# Mutating a minibinder against a bacterial LprI-like domain

The target is a bacterial protein annotated as containing a lysozyme inhibitor LprI-like N-terminal domain. Its binding site is a mostly helical surface, bordered by loops, that mixes hydrophobic side chains with polar and acidic ones.

Target sequence: MKCYPALLLLLATTAAQAGDDCNEPTTQAAMNICAMQDYARADAALNAAYKKLVSTLDKAQLGRLKTAQRAWIGFRDAQCDYEAGAYEGGSIAPLIHSGCLSTLTEQRTKALTALLDMP

Starting minibinder, 86 residues: MLSREEMDRLLASGNFENIVYILEENVKALGSLSKSQFADLFRYIGEKLGIPLNSPSFEKIIKAALRRVGVSSEDTKEIAAEVQSA

Folding the sequences together gives this model.
Amino acid sequence: MKCYPALLLLLATTAAQAGDDCNEPTTQAAMNICAMQDYARADAALNAAYKKLVSTLDKAQLGRLKTAQRAWIGFRDAQCDYEAGAYEGGSIAPLIHSGCLSTLTEQRTKALTALLDMP
Amino acid sequence: MLSREEMDRLLASGNFENIVYILEENVKALGSLSKSQFADLFRYIGEKLGIPLNSPSFEKIIKAALRRVGVSSEDTKEIAAEVQSA
């Protein structure tokens, strides 16, 4: 019998302590990992806000929101490719890319959350 | 002491280790840098890299580079805040 639950919980608390990995990074590799973790958290927050907004919508409005979200994803990806492209071949490029993704995703989450307050 | 021309050449590739080297050489040449001198140096670095000074990515660069050269955690926070308030 596999004893994964206790080990997985310890790994989950270690992942919750991922702030220690990103708390005092000193290398490019550590900064890149930290920035990817920041984006993963921002993406999760966006998905939660999106699901909450979806739950309030009729079919017509859901269709419009899906179209807007798809267009926004296209914008996010294109913008962050552009920003990171300024540093193509440089070790900071992945850091810039992940930072761009995080920033735009946080801004989108605020925008979707504000829509929840609309009549 | 690195000249502006030498720093520009080092920064052109967008490599973090060159940023650390620039800090190390400035500290070596002057013996130490004040918090304000570090902040001025990072404003120059950010300008040459074309990175917005208040961006989360540049904050990570500032802090990691300062830690590499042995700046305390408290001074690191203060320097980053000074750079990013401009």

On the target, the helices present Met31, Tyr87, Leu95 and Ile96, along with the acidic Asp38 and Glu106. One loop runs from Glu24 to Thr27, and another carries Ser91. The binder approaches mainly with its fourth helix and the loop leading into its second.

All structures and binding effects here are computed, and it would take experiments to confirm them. Each candidate is compared with the parent, meaning the best design up to that point.

## A64I and R67E

Both mutations fall in the binder's fourth helix. Ala64 rests against the target's Thr26 and Met31, while Arg67 lies along target Glu24 and Thr26 and hydrogen-bonds to the backbone of Pro25.

The pair brings a large predicted loss, and the model cannot place the binder reliably. Isoleucine may crowd a tight spot, and glutamate may be repelled by the target's Glu24, but their effects cannot be separated.

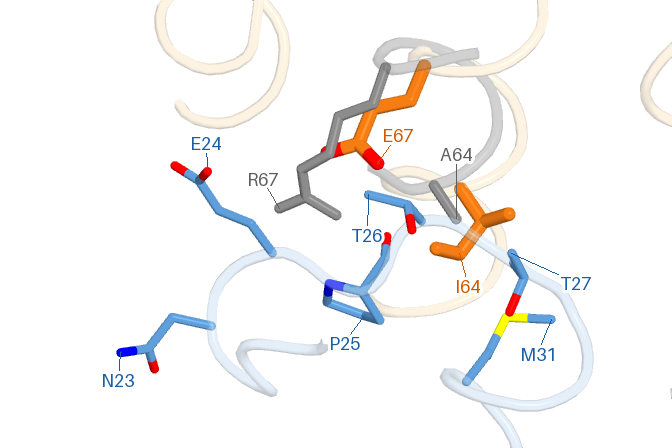
A64I and R67E near target Glu24, Pro25, Thr26 and Met31, with old side chains in gray, new ones in orange and target residues in blue. Each close-up shows one of several predicted models, with close polar atoms joined by dashes; the text counts only contacts that most of the models share.

## I61A

Binder Ile61, on the same helix, makes a hydrophobic contact with the target's Leu95. Shortening it to alanine is predicted to impair binding severely. No dependable complex emerges, plausibly because a methyl group cannot cover the surface that isoleucine buries.

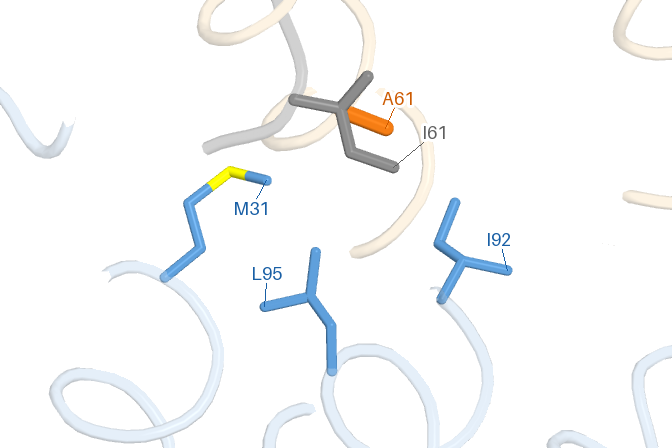
I61A beside target Met31, Ile92 and Leu95.

## A64E

This candidate changes only binder Ala64, the neighbor of target Thr26 and Met31. The predicted effect is strongly negative, and the binder's position is again uncertain. Both candidates that enlarge this residue fare badly, which suggests limited room, and glutamate would also have to partly bury a charge.

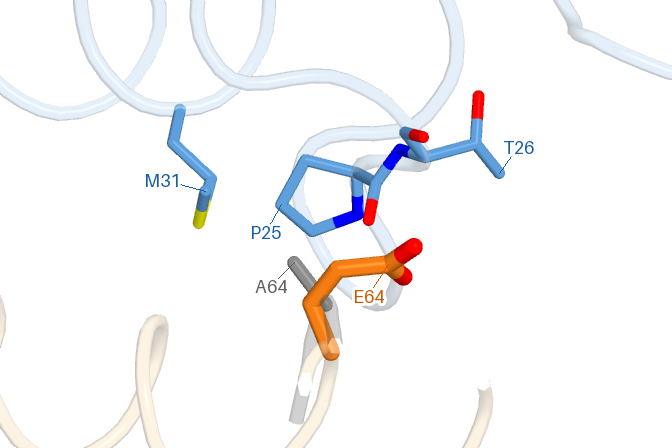
A64E among target Pro25, Thr26 and Met31.

## I61V

Valine removes just one carbon from binder Ile61, the partner of target Leu95. The candidate underperforms in silico by a wide margin.

Val61 only grazes the target's Met31 and Leu95. Around target Tyr87, binder Gly50 and Ile51 lose their contacts while Leu49 gains one, and binder Arg67 forms a salt bridge with target Glu24. Taken with the alanine result, this suggests that position 61 needs isoleucine's reach.

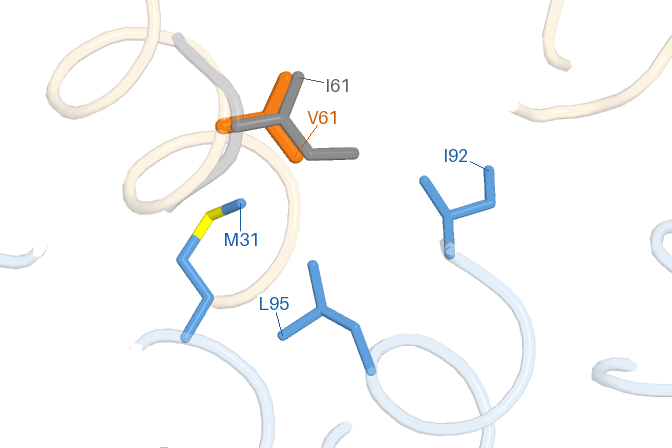
I61V facing target Met31, Ile92 and Leu95.

## N15A

In the loop before the binder's second helix, Asn15 hydrogen-bonds to the backbone of target Ser91. Alanine here gives a much poorer predicted binder, with no trustworthy docking arrangement. Its side chain cannot hydrogen-bond, so the starting design may depend on a polar group to secure this loop.

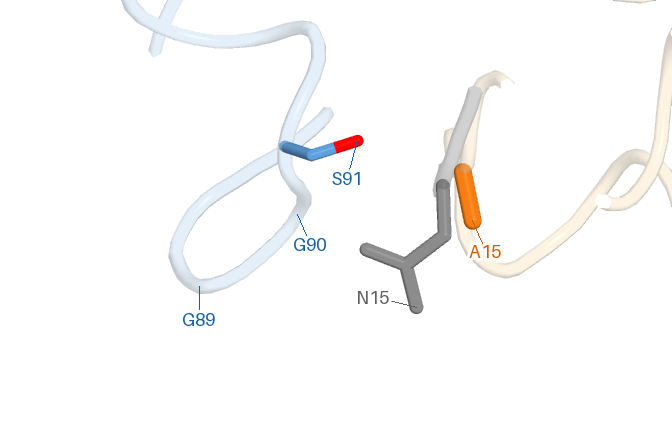
N15A next to target Gly89, Gly90 and Ser91.

## N18D and K60Y

Binder Asn18, in the second helix, has no persistent contact with the target. Binder Lys60, in the fourth, lies across target Met31, Cys34 and Ala35 and forms a salt bridge with Asp38.

Together the mutations yield a predicted gain, and this candidate becomes the parent.

Asp18 also makes no lasting contact. Tyr60 hydrogen-bonds to target Asp38 and touches Met31, Ala35, Leu95 and Gly99. The binder repositions: its Phe16 gains contacts with target Gln28 and Leu95, and its Glu17 with Thr26, while its Gly14 and Asn15 give up hydrogen bonds to the target backbone around Ser91. A ring with a polar tip plausibly suits this hydrophobic patch with an acidic rim, though neither mutation is tested alone.

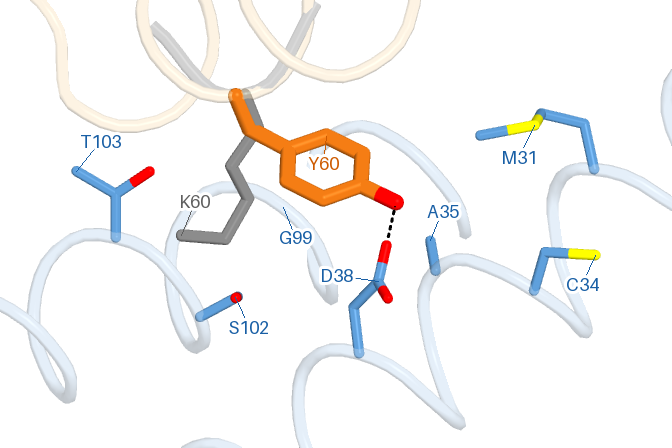
K60Y near target Met31, Ala35, Asp38 and Gly99, with the old binder overlaid on the new pose.

## N15D

In the new parent, binder Asn15 hydrogen-bonds to target Ser91 itself. Swapping it for aspartate leaves predicted binding essentially unchanged, so asparagine stays. Asp15 keeps that bond, which may explain why it is tolerated. It also forms a salt bridge with the target's Lys2, to no evident benefit.

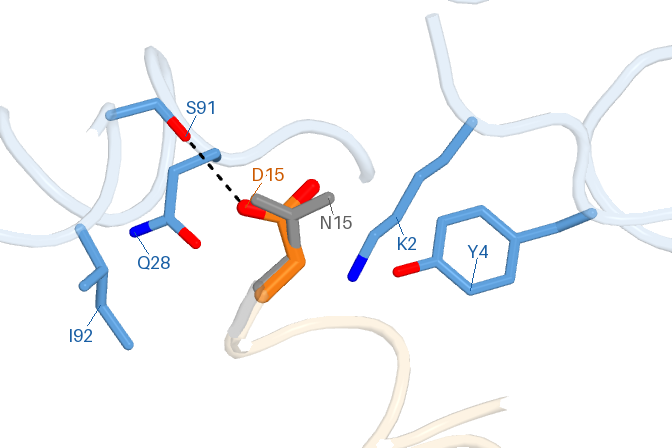
N15D with target Lys2, Gln28, Ser91 and Ile92.

## Y60R

Binder Tyr60 spans the target from Met31 to Leu95 and Gly99 while hydrogen-bonding to Asp38. Arginine in its place is predicted to impair binding.

Arg60 forms a salt bridge with target Asp38, touches Met31 and bonds to the backbone of Cys34, but leaves Ala35, Leu95 and Gly99. The binder moves, restoring its earlier backbone bonds around target Ser91. Charge pairing apparently does not compensate for the ring's broad coverage.

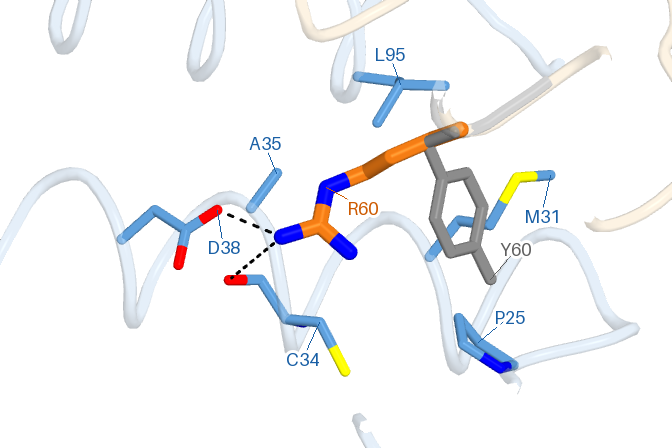
Y60R near target Met31, Cys34, Asp38 and Leu95, with the old binder superimposed on the new pose.

## E59F

Binder Glu59, in the fourth helix, leans against target Thr103. With phenylalanine there, the predicted loss is large.

Phe59 finds no regular partner, and the binder shifts, pulling its Phe16 away from target Gln28 and Leu95. An exposed hydrophobic ring may be a liability, but the contacts do not fully explain so steep a drop.

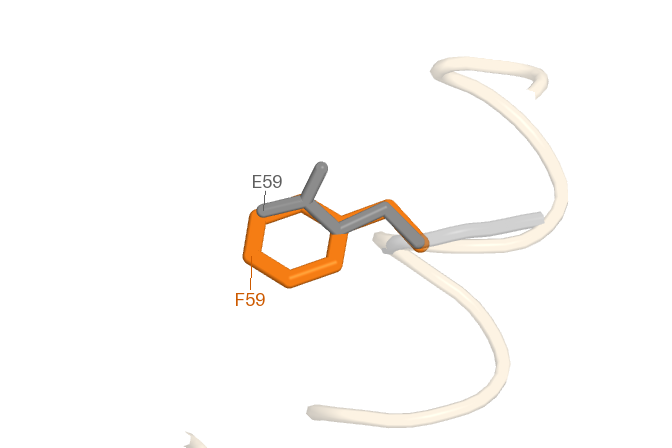
E59F with the old binder overlaid on the new pose and no target residue near enough to draw.

## S55T

Binder Ser55 sits in the loop before the fourth helix and just brushes target Glu83. The predicted effect of threonine is neutral, and the parent stands. Thr55 makes the same faint contact, so its extra methyl group probably has little to engage.

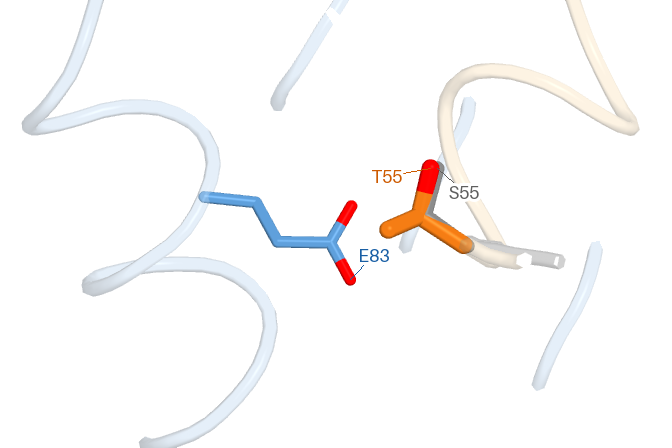
S55T beside target Glu83.

## P56S

At the start of the binder's fourth helix, Pro56 nestles against target Cys100, Thr103 and Leu104, with a backbone hydrogen bond to Thr103. The serine candidate is a poorer predicted binder.

Ser56 retains those contacts and adds a backbone hydrogen bond to target Glu83, while binder Ser57 loses touch with target Cys100. Serine may give up proline's rigidity and hydrophobic surface for too little in return.

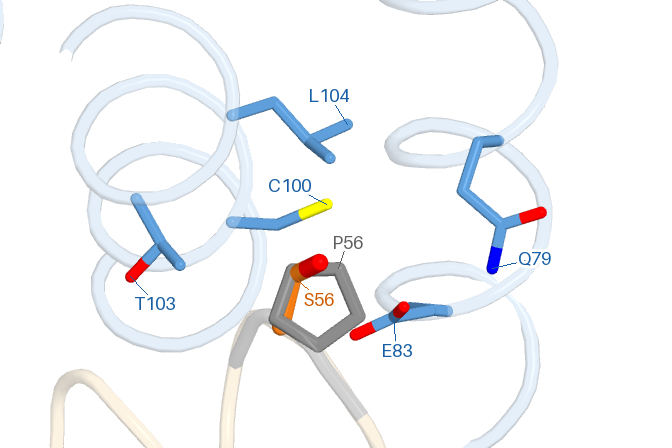
P56S among target Glu83, Cys100, Thr103 and Leu104.

## Y60F

This mutation removes the hydroxyl through which binder Tyr60 bonds to target Asp38. The candidate underperforms in silico.

Phe60 keeps the ring's contacts and adds target Ser102, but the hydrogen bond is gone. Alongside the arginine result, this suggests that the site rewards both an aromatic ring and a donor for Asp38.

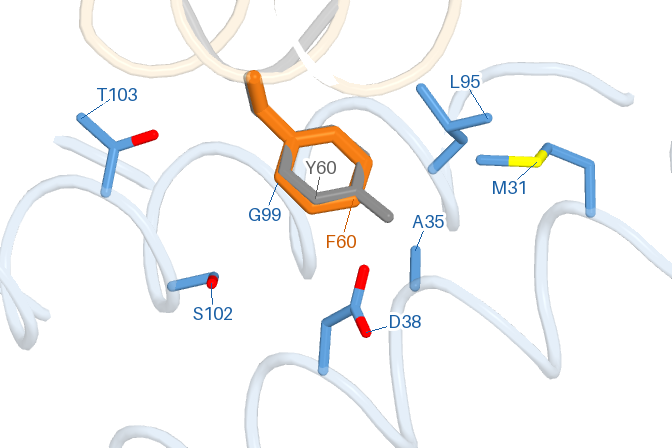
Y60F with target Met31, Ala35, Asp38, Leu95 and Ser102.

## F16M and E59K

Binder Phe16 touches target Met31 and Leu95 and makes a backbone hydrogen bond with Gln28, while binder Glu59 meets target Thr103. Changing both has a strongly negative predicted effect.

The binder docks differently. Met16 keeps target Met31 and gains a backbone bond with Ser91 but loses Gln28 and Leu95, and Lys59 has no consistent partner. The lost ring, the reversed charge or both could be responsible.

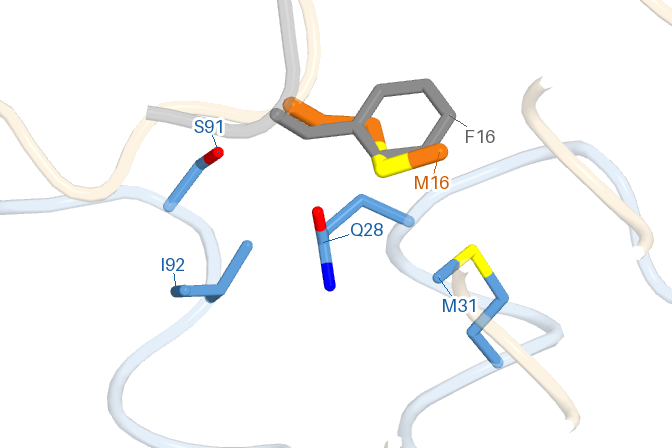
F16M near target Gln28, Met31, Ser91 and Ile92, with the old binder laid over the new pose.

## G14K

Binder Gly14, in the loop before the second helix, makes only glancing contact with target Ile92. Lysine is predicted to improve binding, and this candidate takes over as the parent.

Lys14 reaches target Tyr87, although binder Asn15 loses its hydrogen bond to target Ser91. No salt bridge appears, so the benefit probably comes from laying a side chain against the aromatic ring.

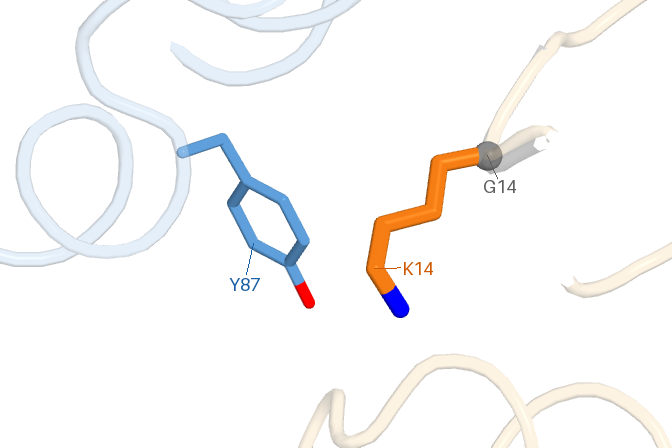
G14K beside target Tyr87.

## K14H

Histidine now replaces binder Lys14 and its contact with target Tyr87. Predicted binding holds about level, and lysine stays. His14 also rests against Tyr87, suggesting that the contact matters more than a full positive charge.

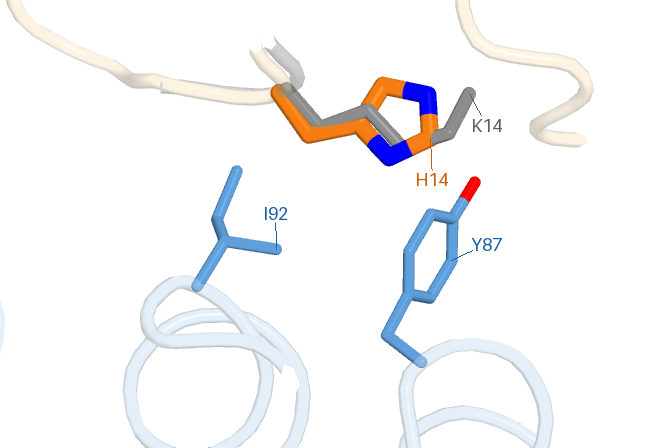
K14H near target Tyr87 and Ile92.

## K14R

Arginine offers a different basic group where binder Lys14 meets target Tyr87. It performs about equally in silico, leaving the parent in place. Arg14 preserves the contact, consistent with a position that accepts several sizeable side chains.

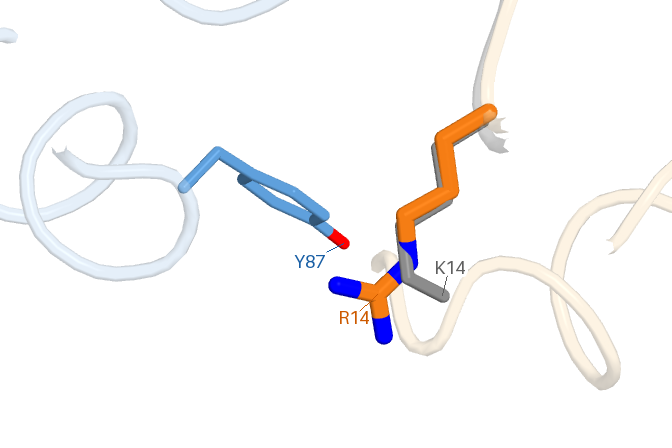
K14R against target Tyr87.

## P56K

This candidate puts lysine in place of binder Pro56, which adjoins target Cys100, Thr103 and Leu104. The result is a predicted gain, and the mutation is kept.

Lys56 leaves those residues to touch target Ser102 and form a salt bridge with Glu106. The binder shifts, and its Lys14 gains backbone hydrogen bonds with target Ser91 and Ile92, while its Phe16 releases Gln28 and Leu95 and its Glu17 releases Thr26. Lysine has the length and charge that serine lacks, so reaching Glu106 likely repays the loss of proline.

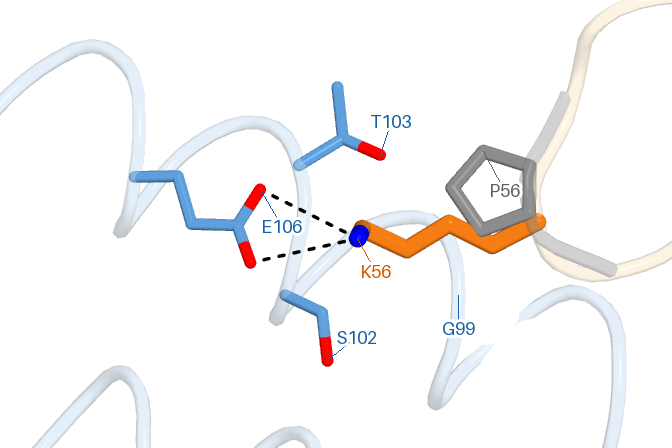
P56K near target Gly99, Ser102, Thr103 and Glu106, with the old binder overlaid on the new pose.

## The final design

The best design carries G14K, N18D, P56K and K60Y. It is a far better predicted binder than the starting sequence, and its interface is modelled with confidence.

Final sequence: MLSREEMDRLLASKNFEDIVYILEENVKALGSLSKSQFADLFRYIGEKLGIPLNSKSFEYIIKAALRRVGVSSEDTKEIAAEVQSA

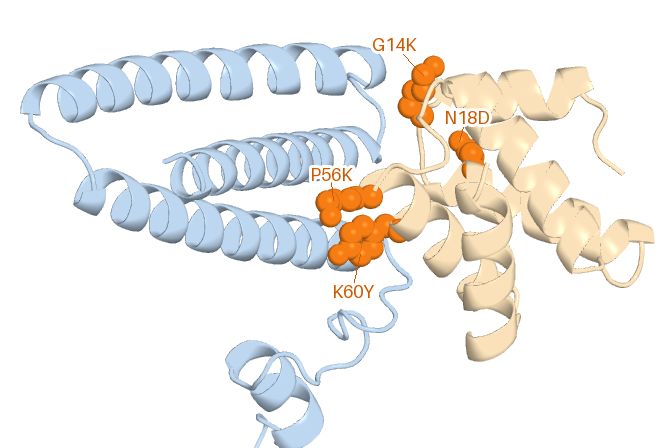
The whole final complex, with the target in pale blue, the binder in pale orange and side chains that differ from the start as orange spheres.

## What this target wants from a binder

The predictions favor a fourth helix fitted closely to the target's Met31 and Leu95. That means tyrosine at binder position 60, covering the hydrophobic patch and bonding to target Asp38, with isoleucine at 61 and a small alanine at 64. At one end of the helix, lysine at 56 pairs with target Glu106. Toward the other, binder Arg67 and Arg68 engage target Glu24 and Thr26, though neither is tested alone.

Away from that helix, the predictions favor lysine, histidine or arginine at binder position 14 to meet target Tyr87, which binder residues 49 to 51 also contact. Position 15 appears to suit asparagine or aspartate, both able to hydrogen-bond with target Ser91. Binder Phe16 lies against target Thr27, Gln28 and Met31 and is sensible to keep, although its only replacement comes with another mutation.

The models argue against shrinking binder Ile61, enlarging Ala64 or removing either the ring or the hydroxyl of Tyr60. They also disfavor alanine at 15, serine at 56 and phenylalanine at 59. A new salt bridge is not enough by itself: one accompanies a predicted gain at position 56, no change at 15 and a predicted loss at 60.